A minibinder against coatomer subunit epsilon

The target is coatomer subunit epsilon from a flowering plant (Mesangiospermae), a component of the COPI vesicle coat. The sequence used here may represent a single domain of the protein.

Target sequence: MHRSDYAEKQLRIMQQVDEDHTLTQLANAWLNLAVGGSKIQEAYLIFQDFSEKYQMTGLILNGKAVCYMHKGNFDEAETLLLEALNKDAKDGETLADLVVCCLHLGKPSSRFLSQLKLSHPEHLLVKRMTTAEDSFDRAVQTVA

The site is built mostly from helices and mixes nonpolar side chains with charged and polar ones. The binder, a 63-residue miniprotein, meets it with two helices and the loop between them.

Starting binder sequence: SSESAEGDSPAEKAARKKRKNAHSKKAMLILIKEPAKISAGSSDPGLATLILSHIESNLKLLN

The predicted pose of the binder on its target:
């Protein structure tokens, strides 16, 4: 349709103009989460603003979930992460977030970890857990 | 768009965005090099790993 082509073209122009600002705000949200404390709420508000502006629900859900995990609210984080998983079941950050969240909840995480290893063998969480597994395996071998 | 030209010139807006971008990149690179600073907001190694992983992904988007 003639109107849909116009709207699509306008969206692309807006994205080009706003892209660096959006990426900078996303970076600021994660930097705020690295600092913690009162900055967690600032990060949450950035992700909330994105949900109103861009509807990046998977990325936003992951960000909000990490905000909740940072506050110790793992049940709330799990709800958001399962929604994100429903939108993209192979997203590496969602899978990694779920592994950590489920470990804190005392829930099974092995299926999420196995999928993460298969789809994203280079992910930092995979590397760190593989290192821990190797250390454990060496300890078992020395006993046996 | 010429509609966004109120106030700063396009060159001034671009320079300000580049400075903000460079600051964010520097902060992220520092955290990647010294992940202990991430744990200053959390004593949770799993959570710190998540935050670092998201920062690495975001740094790739900024490049």
């Amino acid at each position: 349709m003639h109107r849909s082509d116009y709207a699509e073209k306008q969206l692309r122009i807006m994205q080009q103009v706003d892209e660096d600002h959006t990426l900078t705000q996303l970076a600021n949200a994660w930097l705020n989460l690295a600092v913690g404390g009162s900055k967690i709420q600032e990060a949450y508000l950035i992700f909330q603003d994105f949900s109103e502006k861009y509807q990046m629900t998977g990325l936003i859900l992951n960000g909000k979930a990490v905000c909740y995990m940072h506050k110790g609210n793992f049940d709330e984080a799990e709800t958001l992460l399962l929604e994100a998983l429903n939108k993209d079941a192979k997203d590496g950050e969602t899978l990694a977030d779920l592994v950590v969240c489920c470990l804190h909840l005392g829930k099974p995480s092995s299926r999420f970890l196995s999928q993460l290893k298969l789809s994203h063998p280079e992910h930092l969480l995979v590397k760190r857990m593989t290192t821990a597994e190797d250390s454990f395996d060496r300890a078992v071998q020395t006993v046996a | 768009s010429s509609e966004s030209a109120e106030g700063d010139s396009p060159a001034e807006k671009a320079a300000r965005k580049k400075r903000k971008n460079a600051h964010s990149k520097k902060a992220m690179l520092i955290l990647i090099k010294e992940p202990a600073k991430i744990s200053a907001g959390s004593s949770d190694p799993g959570l710190a790993t998540l935050i670092l992983s998201h920062i690495e992904s975001n740094l790739k988007l900024l490049n």

All structures and outcomes below are computed, so the rankings express predictions about the interface and not measured affinities. Each step mutates the baseline, meaning the best design so far, and is compared with it. Mutations always refer to the binder, and target residues are identified as such.

Step 1. Ile38Arg, Leu47Phe and Ser57Met together rank far worse than the starting design. In the baseline, Leu47 on the binder's second helix rests against target Met69 and His70, while binder Ile38 and Ser57 only graze target Ala34 and Glu93, respectively. The variant cannot be placed reliably on the target, so its contacts are unknown. A rigid phenyl ring may fit poorly where leucine sits, but the other mutations could also contribute.

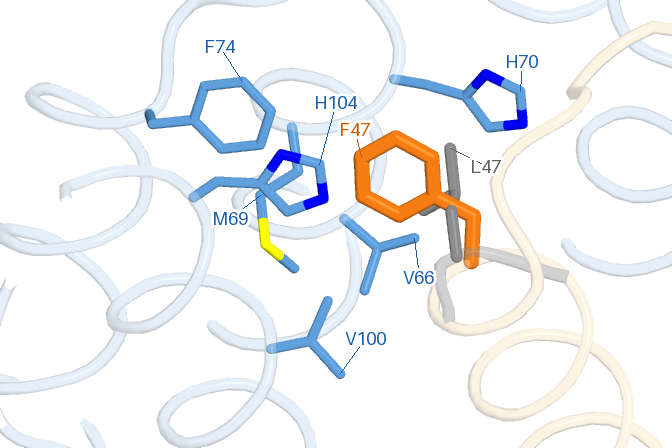
Leu47Phe near target Met69, His70 and Val100, with the old side chain in gray, the new one in orange and target residues in blue. Each close-up shows one of several predicted models, with close polar atoms joined by dashes; the text follows the consensus of the predictions, so the two can differ.

Step 2. With Ser42Glu, Ile51Asn and Leu62Arg, predicted affinity decreases. Binder Ile51 originally lies against target Leu33 and Ala34, binder Leu62 meets target Leu23, and Ser42 in the binder's loop brushes target His70. No dependable bound arrangement emerges for the variant. Placing an amide and a charge opposite nonpolar surface is a plausible cost, although the effects cannot be separated.

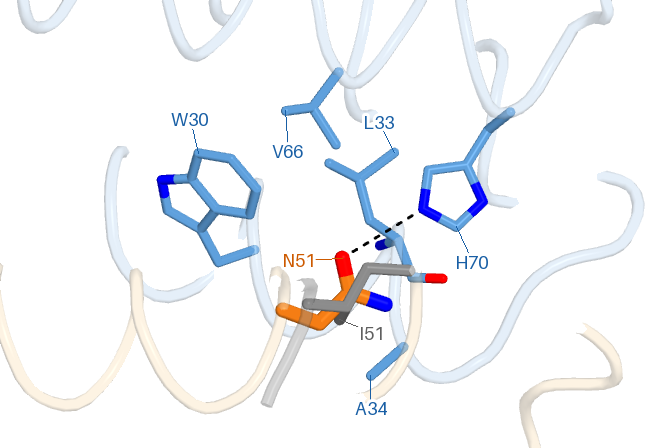
Ile51Asn beside target Trp30, Leu33, Ala34 and His70.

Step 3. Leu50Phe alone produces a large predicted loss. The leucine projects from the binder's second helix into a patch formed by target Met69, Ala96, Asp97 and Val100. With phenylalanine there, the binder's placement becomes uncertain. The likely explanation is steric: a space that accepts a branched aliphatic group need not accept a longer, flat ring, even though both are hydrophobic.

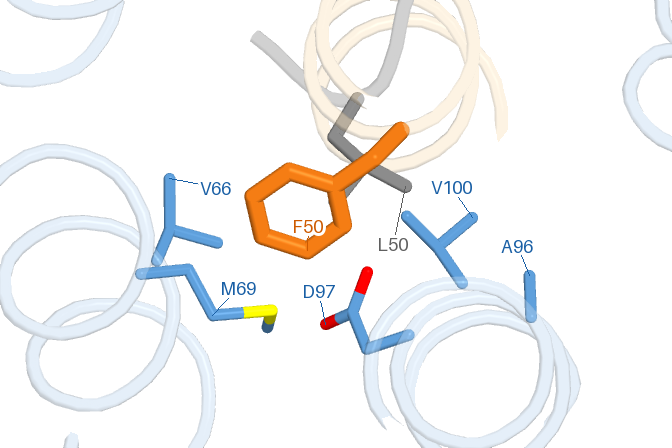
Leu50Phe among target Val66, Met69, Ala96, Asp97 and Val100.

Step 4. The combination of Asn21Glu, Asp44Phe and Leu61Arg is computed to be strongly unfavorable. In the baseline, binder Asn21 forms a hydrogen bond with target Thr24, binder Asp44 forms one with target His104, and binder Leu61 leans on target Leu23. Each mutation changes the chemical character of a contact, from neutral to charged or from charged to aromatic. The resulting complex is too uncertain to show which matters most.

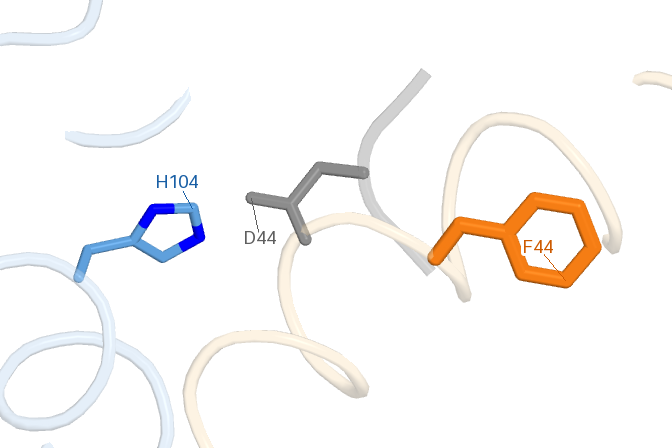
Asp44Phe next to target His104, with the variant superimposed on the earlier design's pose.

Step 5. Ser24Ala leaves the ranking essentially unchanged and is not carried forward. The serine, on the binder's first helix, lies just within reach of target Thr24, Ala27, Asn28 and Leu31. Alanine makes similarly faint contact with target Ala27 and Leu31, and elsewhere binder Leu50 loses its packing against target Met69. The serine hydroxyl appears to contribute little.

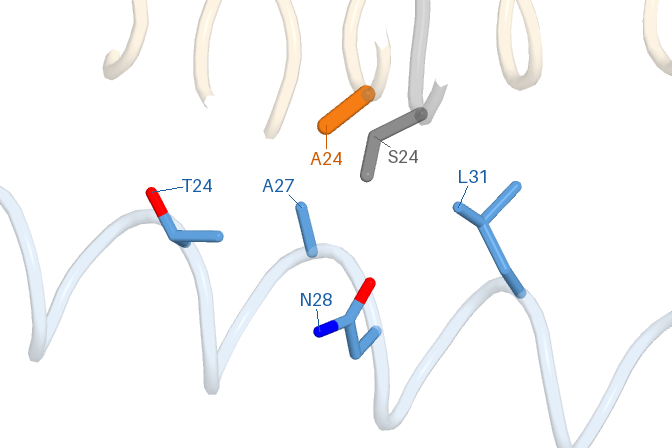
Ser24Ala facing target Thr24, Ala27, Asn28 and Leu31.

Step 6. Leu50Ile, Ile51Leu and Ser57Tyr rank about level with the baseline, which stays in place. Binder Ile50 retains the leucine's partners, and binder Leu51 adds target Trp30 to its contacts with target Leu33 and Ala34. Tyrosine at binder position 57 skims target Leu59 instead of Glu93. Binder Leu47 also gains target Val100, and binder Asn58 gains target Trp30. Exchanging aliphatic isomers seems tolerable here, but the added contacts bring no net predicted gain.

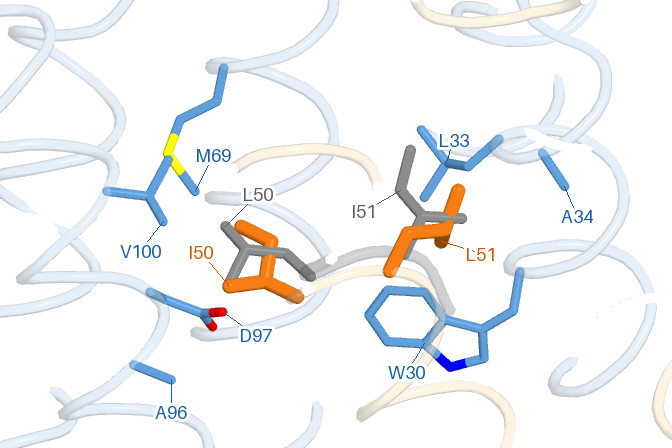
Leu50Ile and Ile51Leu with target Trp30, Leu33, Ala34, Met69, Ala96, Asp97 and Val100.

Step 7. Predicted affinity decreases sharply with Asp44Leu. The aspartate sits in the binder's connecting loop and hydrogen-bonds to target His104, whereas the leucine variant has no well-defined position on the target. Leucine cannot make that bond, but it also brings nonpolar bulk to a polar location. That bulk may disturb the loop or its approach to the target, so the result does not establish that the bond itself is essential.

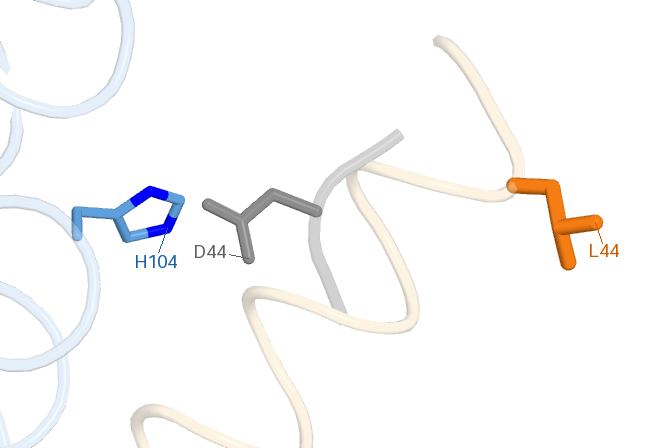
Asp44Leu near target His104, with the variant overlaid on the earlier design's pose.

Step 8. Met28Tyr, Leu50Val and His54Asn together rank lower. Binder Tyr28 keeps the methionine's contact with target Ala27 but not with target Leu31. The shorter Val50 of the binder reaches target Ala96 and Val100 while giving up target Met69 and Asp97. Binder Asn54 preserves the histidine's contacts with target Trp30, Glu93 and Asp97, and adds a backbone hydrogen bond to that glutamate. Elsewhere, binder Ala27 parts from target Leu31, and binder Ser53 loses its bond to target His123. Thinner packing is a reasonable explanation, though no single mutation can be blamed.

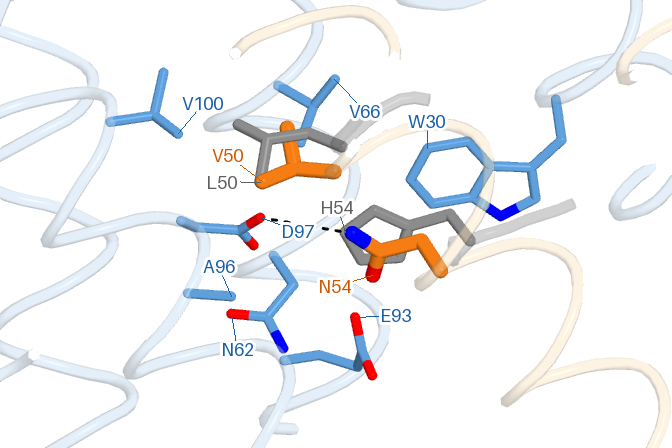
His54Asn and Leu50Val with target Trp30, Glu93, Ala96, Asp97 and Val100.

Step 9. Ser1Met, Ile38Ser and Ala40Tyr give a predicted loss. Binder Ser1 has no persistent target partner, and binder Ile38 and Ala40, at the end of the first helix, make only glancing contact with target Ala34 and Val35, respectively. The variant's binding mode is unresolved, and these slight original contacts do not explain the result.

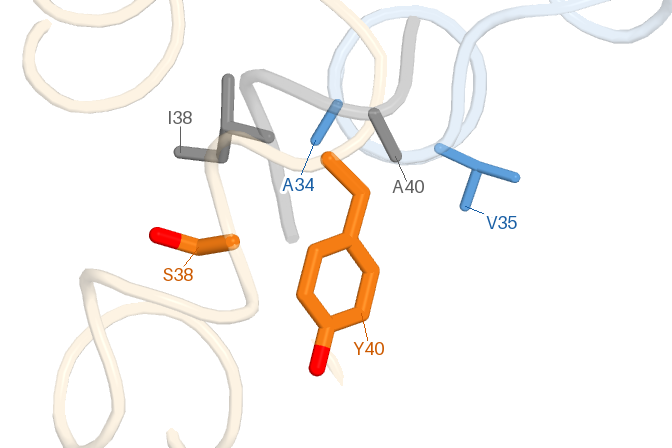
Ala40Tyr and Ile38Ser beside target Ala34 and Val35.

Step 10. Leu47Trp ranks far lower than the baseline. Leucine fits against target Met69 and His70, while the tryptophan variant yields no trustworthy model of the complex. Because the mutation stands alone, it shows that this binder position is sensitive. The indole is probably too large for the space, a reading consistent with the phenylalanine-containing variant of step 1.

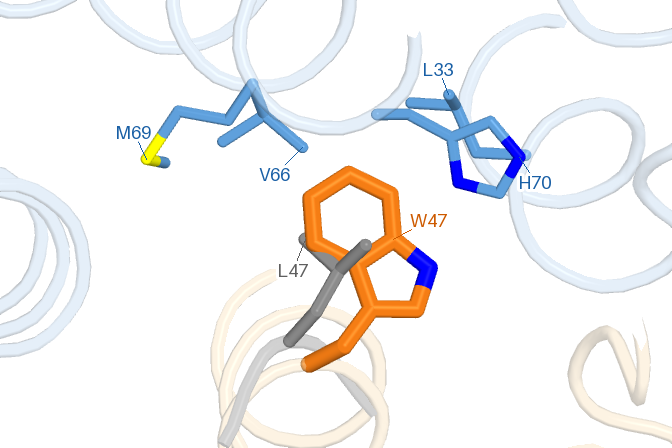
Leu47Trp among target Leu33, Val66, Met69 and His70.

Step 11. Ser24Leu, Met28Leu and Leu47Met are jointly computed to be unfavorable, so the starting design remains the baseline. The mutations enlarge a lightly engaged serine and reshape the side chains that meet target Ala27 and Leu31 and target Met69 and His70. New contacts cannot be assigned with confidence. All the replacements are hydrophobic, which suggests that shape matters as well as nonpolar character, but the responsible position is not isolated.

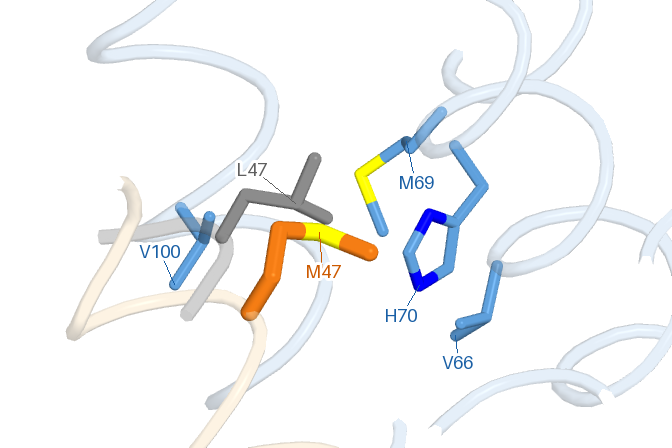
Leu47Met near target Val66, Met69, His70 and Val100.

Step 12. With Lys17Phe, Ser24Leu and Pro35Val, predicted affinity increases greatly, and this variant becomes the baseline. The binder shifts on the target. Where the serine made only marginal contact, binder Leu24 now nestles against target Met14, Val17 and His21. Binder Ala27 leaves target Leu31 and joins binder Met28 on target Met14, while binder Ile30 reaches target Gln10. Binder Phe17 loses the lysine's contact with target Asp20 and finds no steady partner, and binder Val35 brushes target Leu31 and Ala34 where proline brushed target Arg128.

The new hydrophobic cluster is an attractive explanation, and removing proline may also let the first helix form more regularly. Ser24Leu was present in the lower-ranking variant of step 11, however, so the credit belongs to the combination.

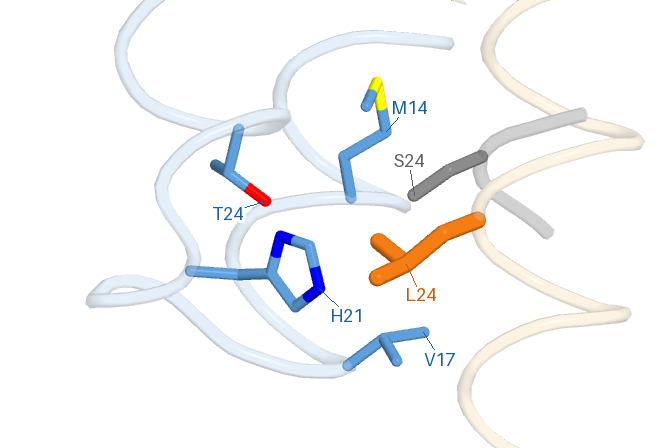
Ser24Leu with target Met14, Val17, His21 and Thr24, with the old binder superimposed on the new pose.

Step 13. Ile55Met brings a predicted gain and is carried forward. Both side chains, on the binder's second helix, lie against target Trp30. In the variant, binder His54 gains a backbone hydrogen bond with target Glu93, while binder Leu31 loses contact with target Leu31. Methionine is flexible, suits helices better than beta-branched isoleucine and often associates with aromatic rings, so it may let this helix settle more comfortably beside the indole.

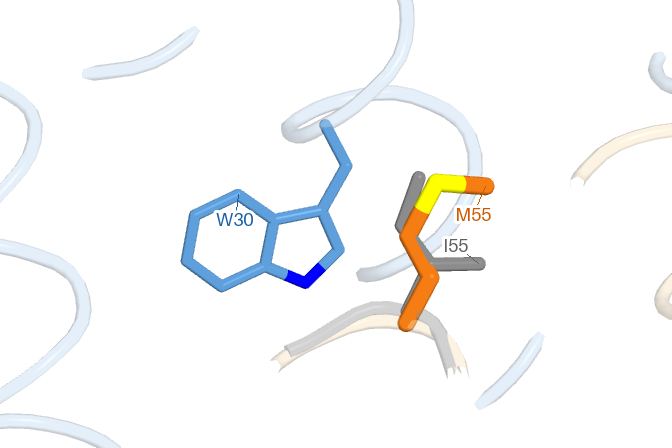
Ile55Met against target Trp30.

Step 14. His23Lys, Asp44Ser and Thr49Ile make no appreciable difference to the ranking and are not retained. Binder Lys23 keeps the contact with target Val17. Binder Ile49 still meets target Leu124, Leu125 and Arg128 but lacks the threonine's hydrogen bond to the arginine, and binder Ser44 no longer bonds to target His104. Both bonds appear dispensable in this setting. The loss in step 7 may therefore reflect the arrival of leucine more than the removal of aspartate, although the baselines differ.

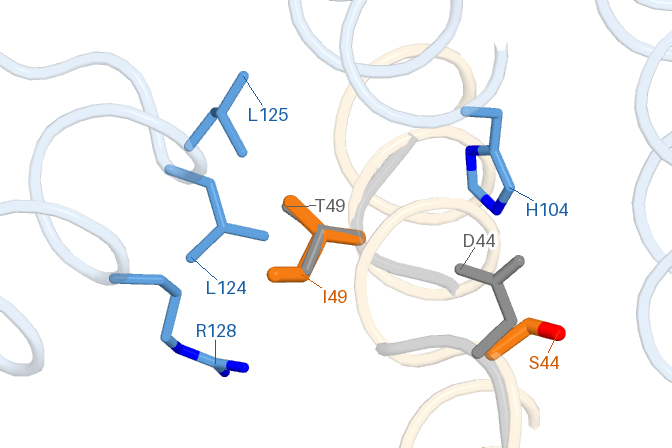
Thr49Ile and Asp44Ser with target His104, Leu124, Leu125 and Arg128.

Step 15. Thr49Val is computed to be neutral, leaving the baseline as it is. Valine has nearly the shape of threonine, with a methyl group in place of the hydroxyl. It maintains the packing against target Leu124, Leu125 and Arg128 and forfeits the hydrogen bond to the arginine. This isolated change supports the inference that binder position 49 contributes mainly through fit.

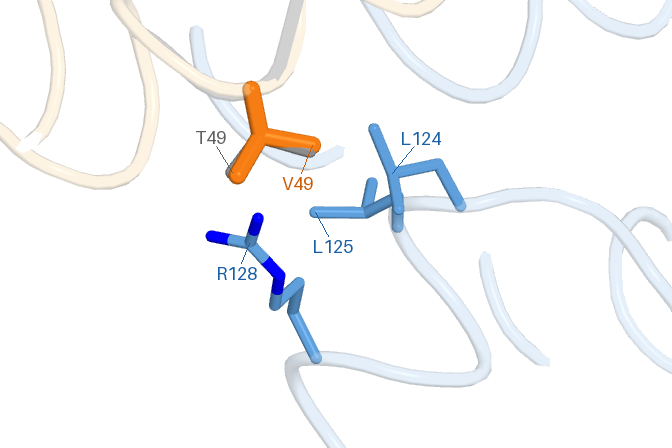
Thr49Val beside target Leu124, Leu125 and Arg128.

Step 16. Predicted affinity holds roughly steady with Ser57Gln, which is not adopted. In the current baseline the serine lies against target Glu93, and glutamine does the same. The longer side chain forms no new hydrogen bond, suggesting that this binder position has room to spare but little to gain from the amide.

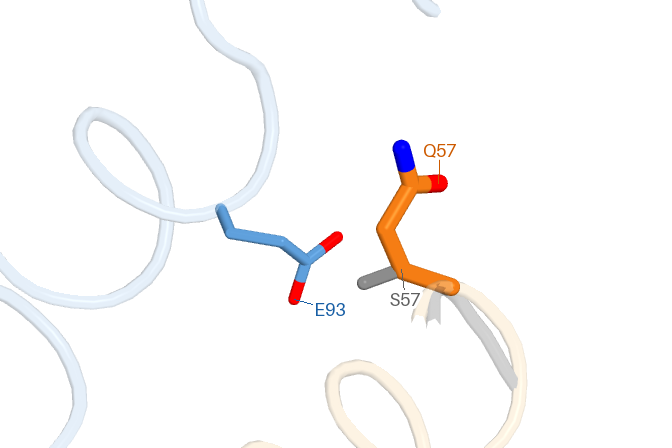
Ser57Gln next to target Glu93.

Step 17. Ala5Asp, Asp8Leu and Ile30Gly rank on a par with the baseline and are left behind. Binder positions 5 and 8, in the amino-terminal loop, have no lasting target contact before or after mutation. Glycine at binder position 30 keeps only a trace of the contact with target Gln10, while binder Ala27 picks up target Ile13. Either the isoleucine contributes little or the other changes offset its removal.

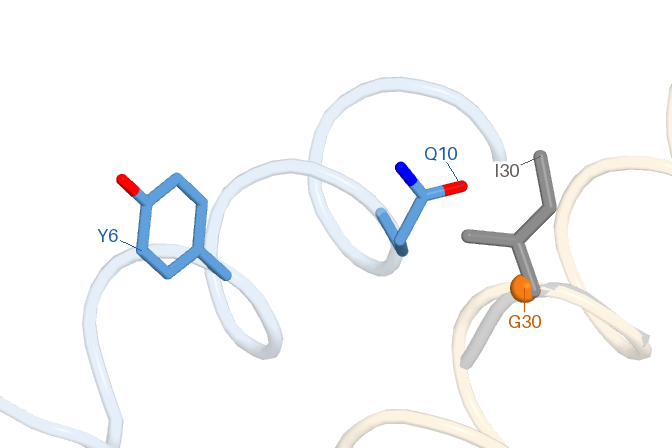
Ile30Gly near target Tyr6 and Gln10.

Step 18. Ile51Thr produces neither a clear predicted gain nor a loss, and the baseline keeps isoleucine. That side chain touches target Trp30, Leu33, Ala34 and His70, whereas threonine retains only the tryptophan. The contacts do not explain why so much packing can be given up, although threonine does preserve the beta-branched shape.

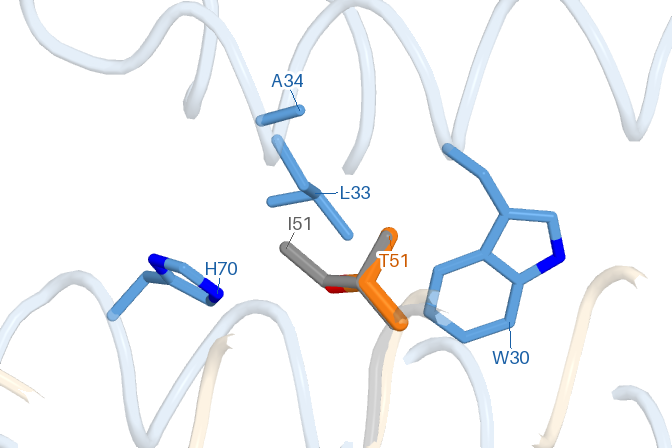
Ile51Thr among target Trp30, Leu33, Ala34 and His70.

Step 19. Leu24Tyr, Leu31Gln and Gly46Phe together rank far worse. Binder Tyr24 abandons target Met14, Val17 and His21 for a hydrogen bond with target Thr24. Binder Gln31 only skims target Ala27 and Leu31, where leucine sat against target Ala7, Gln10 and Ala27. Binder Lys20 also loses its packing against target Asp18, and binder Met28 separates from target Leu23 and Ala27. In exchange, binder Phe46 engages target Val100, Arg128 and Met129, where glycine merely approached the valine. Binder Val35 also gains target Ala34, and binder Ser53 bonds to target His123. The lost packing along the first helix seems to outweigh these additions, though the mutations are not tested separately.

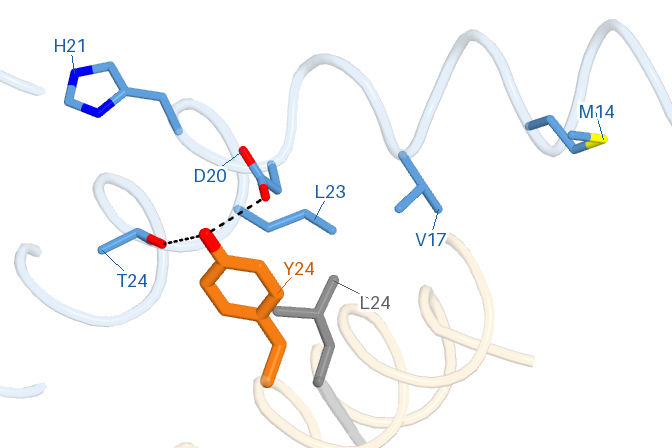
Leu24Tyr with target Met14, Val17, His21 and Thr24.

The best design overall is the baseline established in step 13, which carries Lys17Phe, Ser24Leu, Pro35Val and Ile55Met. It ranks far better than the start, and its interface is predicted with confidence.

Final binder sequence: SSESAEGDSPAEKAARFKRKNAHLKKAMLILIKEVAKISAGSSDPGLATLILSHMESNLKLLN

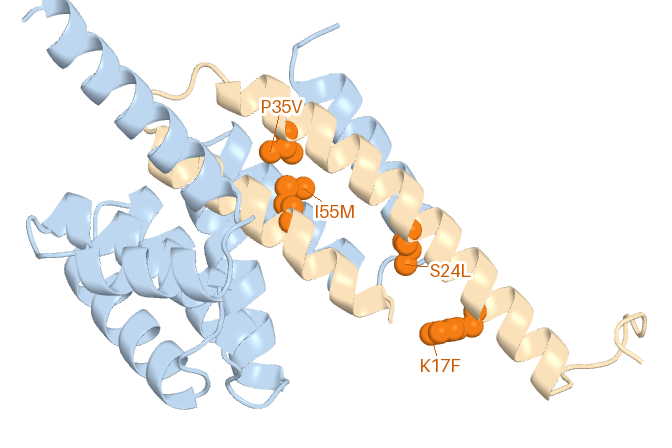
The whole final complex, with the target in pale blue, the binder in pale orange and the side chains that differ from the start as orange spheres.

The predictions favor a binder that lays medium-sized nonpolar side chains along both helices. On the first, binder Leu24, Ala27 and Met28 gather around target Met14, and binder Leu31 covers target Ala7, Gln10 and Ala27. A salt bridge from binder Lys20 to target Asp18 borders this patch. Leucine at binder position 24 is favored in company with Phe17 and Val35, whose separate contributions are unknown.

On the second helix, the favored binder has leucine at 47 against target Met69, His70 and Val100, and leucine or perhaps isoleucine at 50 against target Ala96, Asp97 and Val100. Methionine is preferred to isoleucine at 55, beside target Trp30, while binder His54 supplies hydrogen bonds to target Glu93 and Asp97. Binder positions 49, 51 and 57 are more permissive, accepting valine, threonine and glutamine, respectively, and loop position 44 appears to suit a small polar residue.

The clearest choices to avoid are tryptophan at binder position 47, phenylalanine at 50 and leucine at 44, each of which causes a large predicted loss alone. Combinations that trade the first helix's aliphatic packing for bulkier or more polar groups also rank poorly, even when they add contacts elsewhere.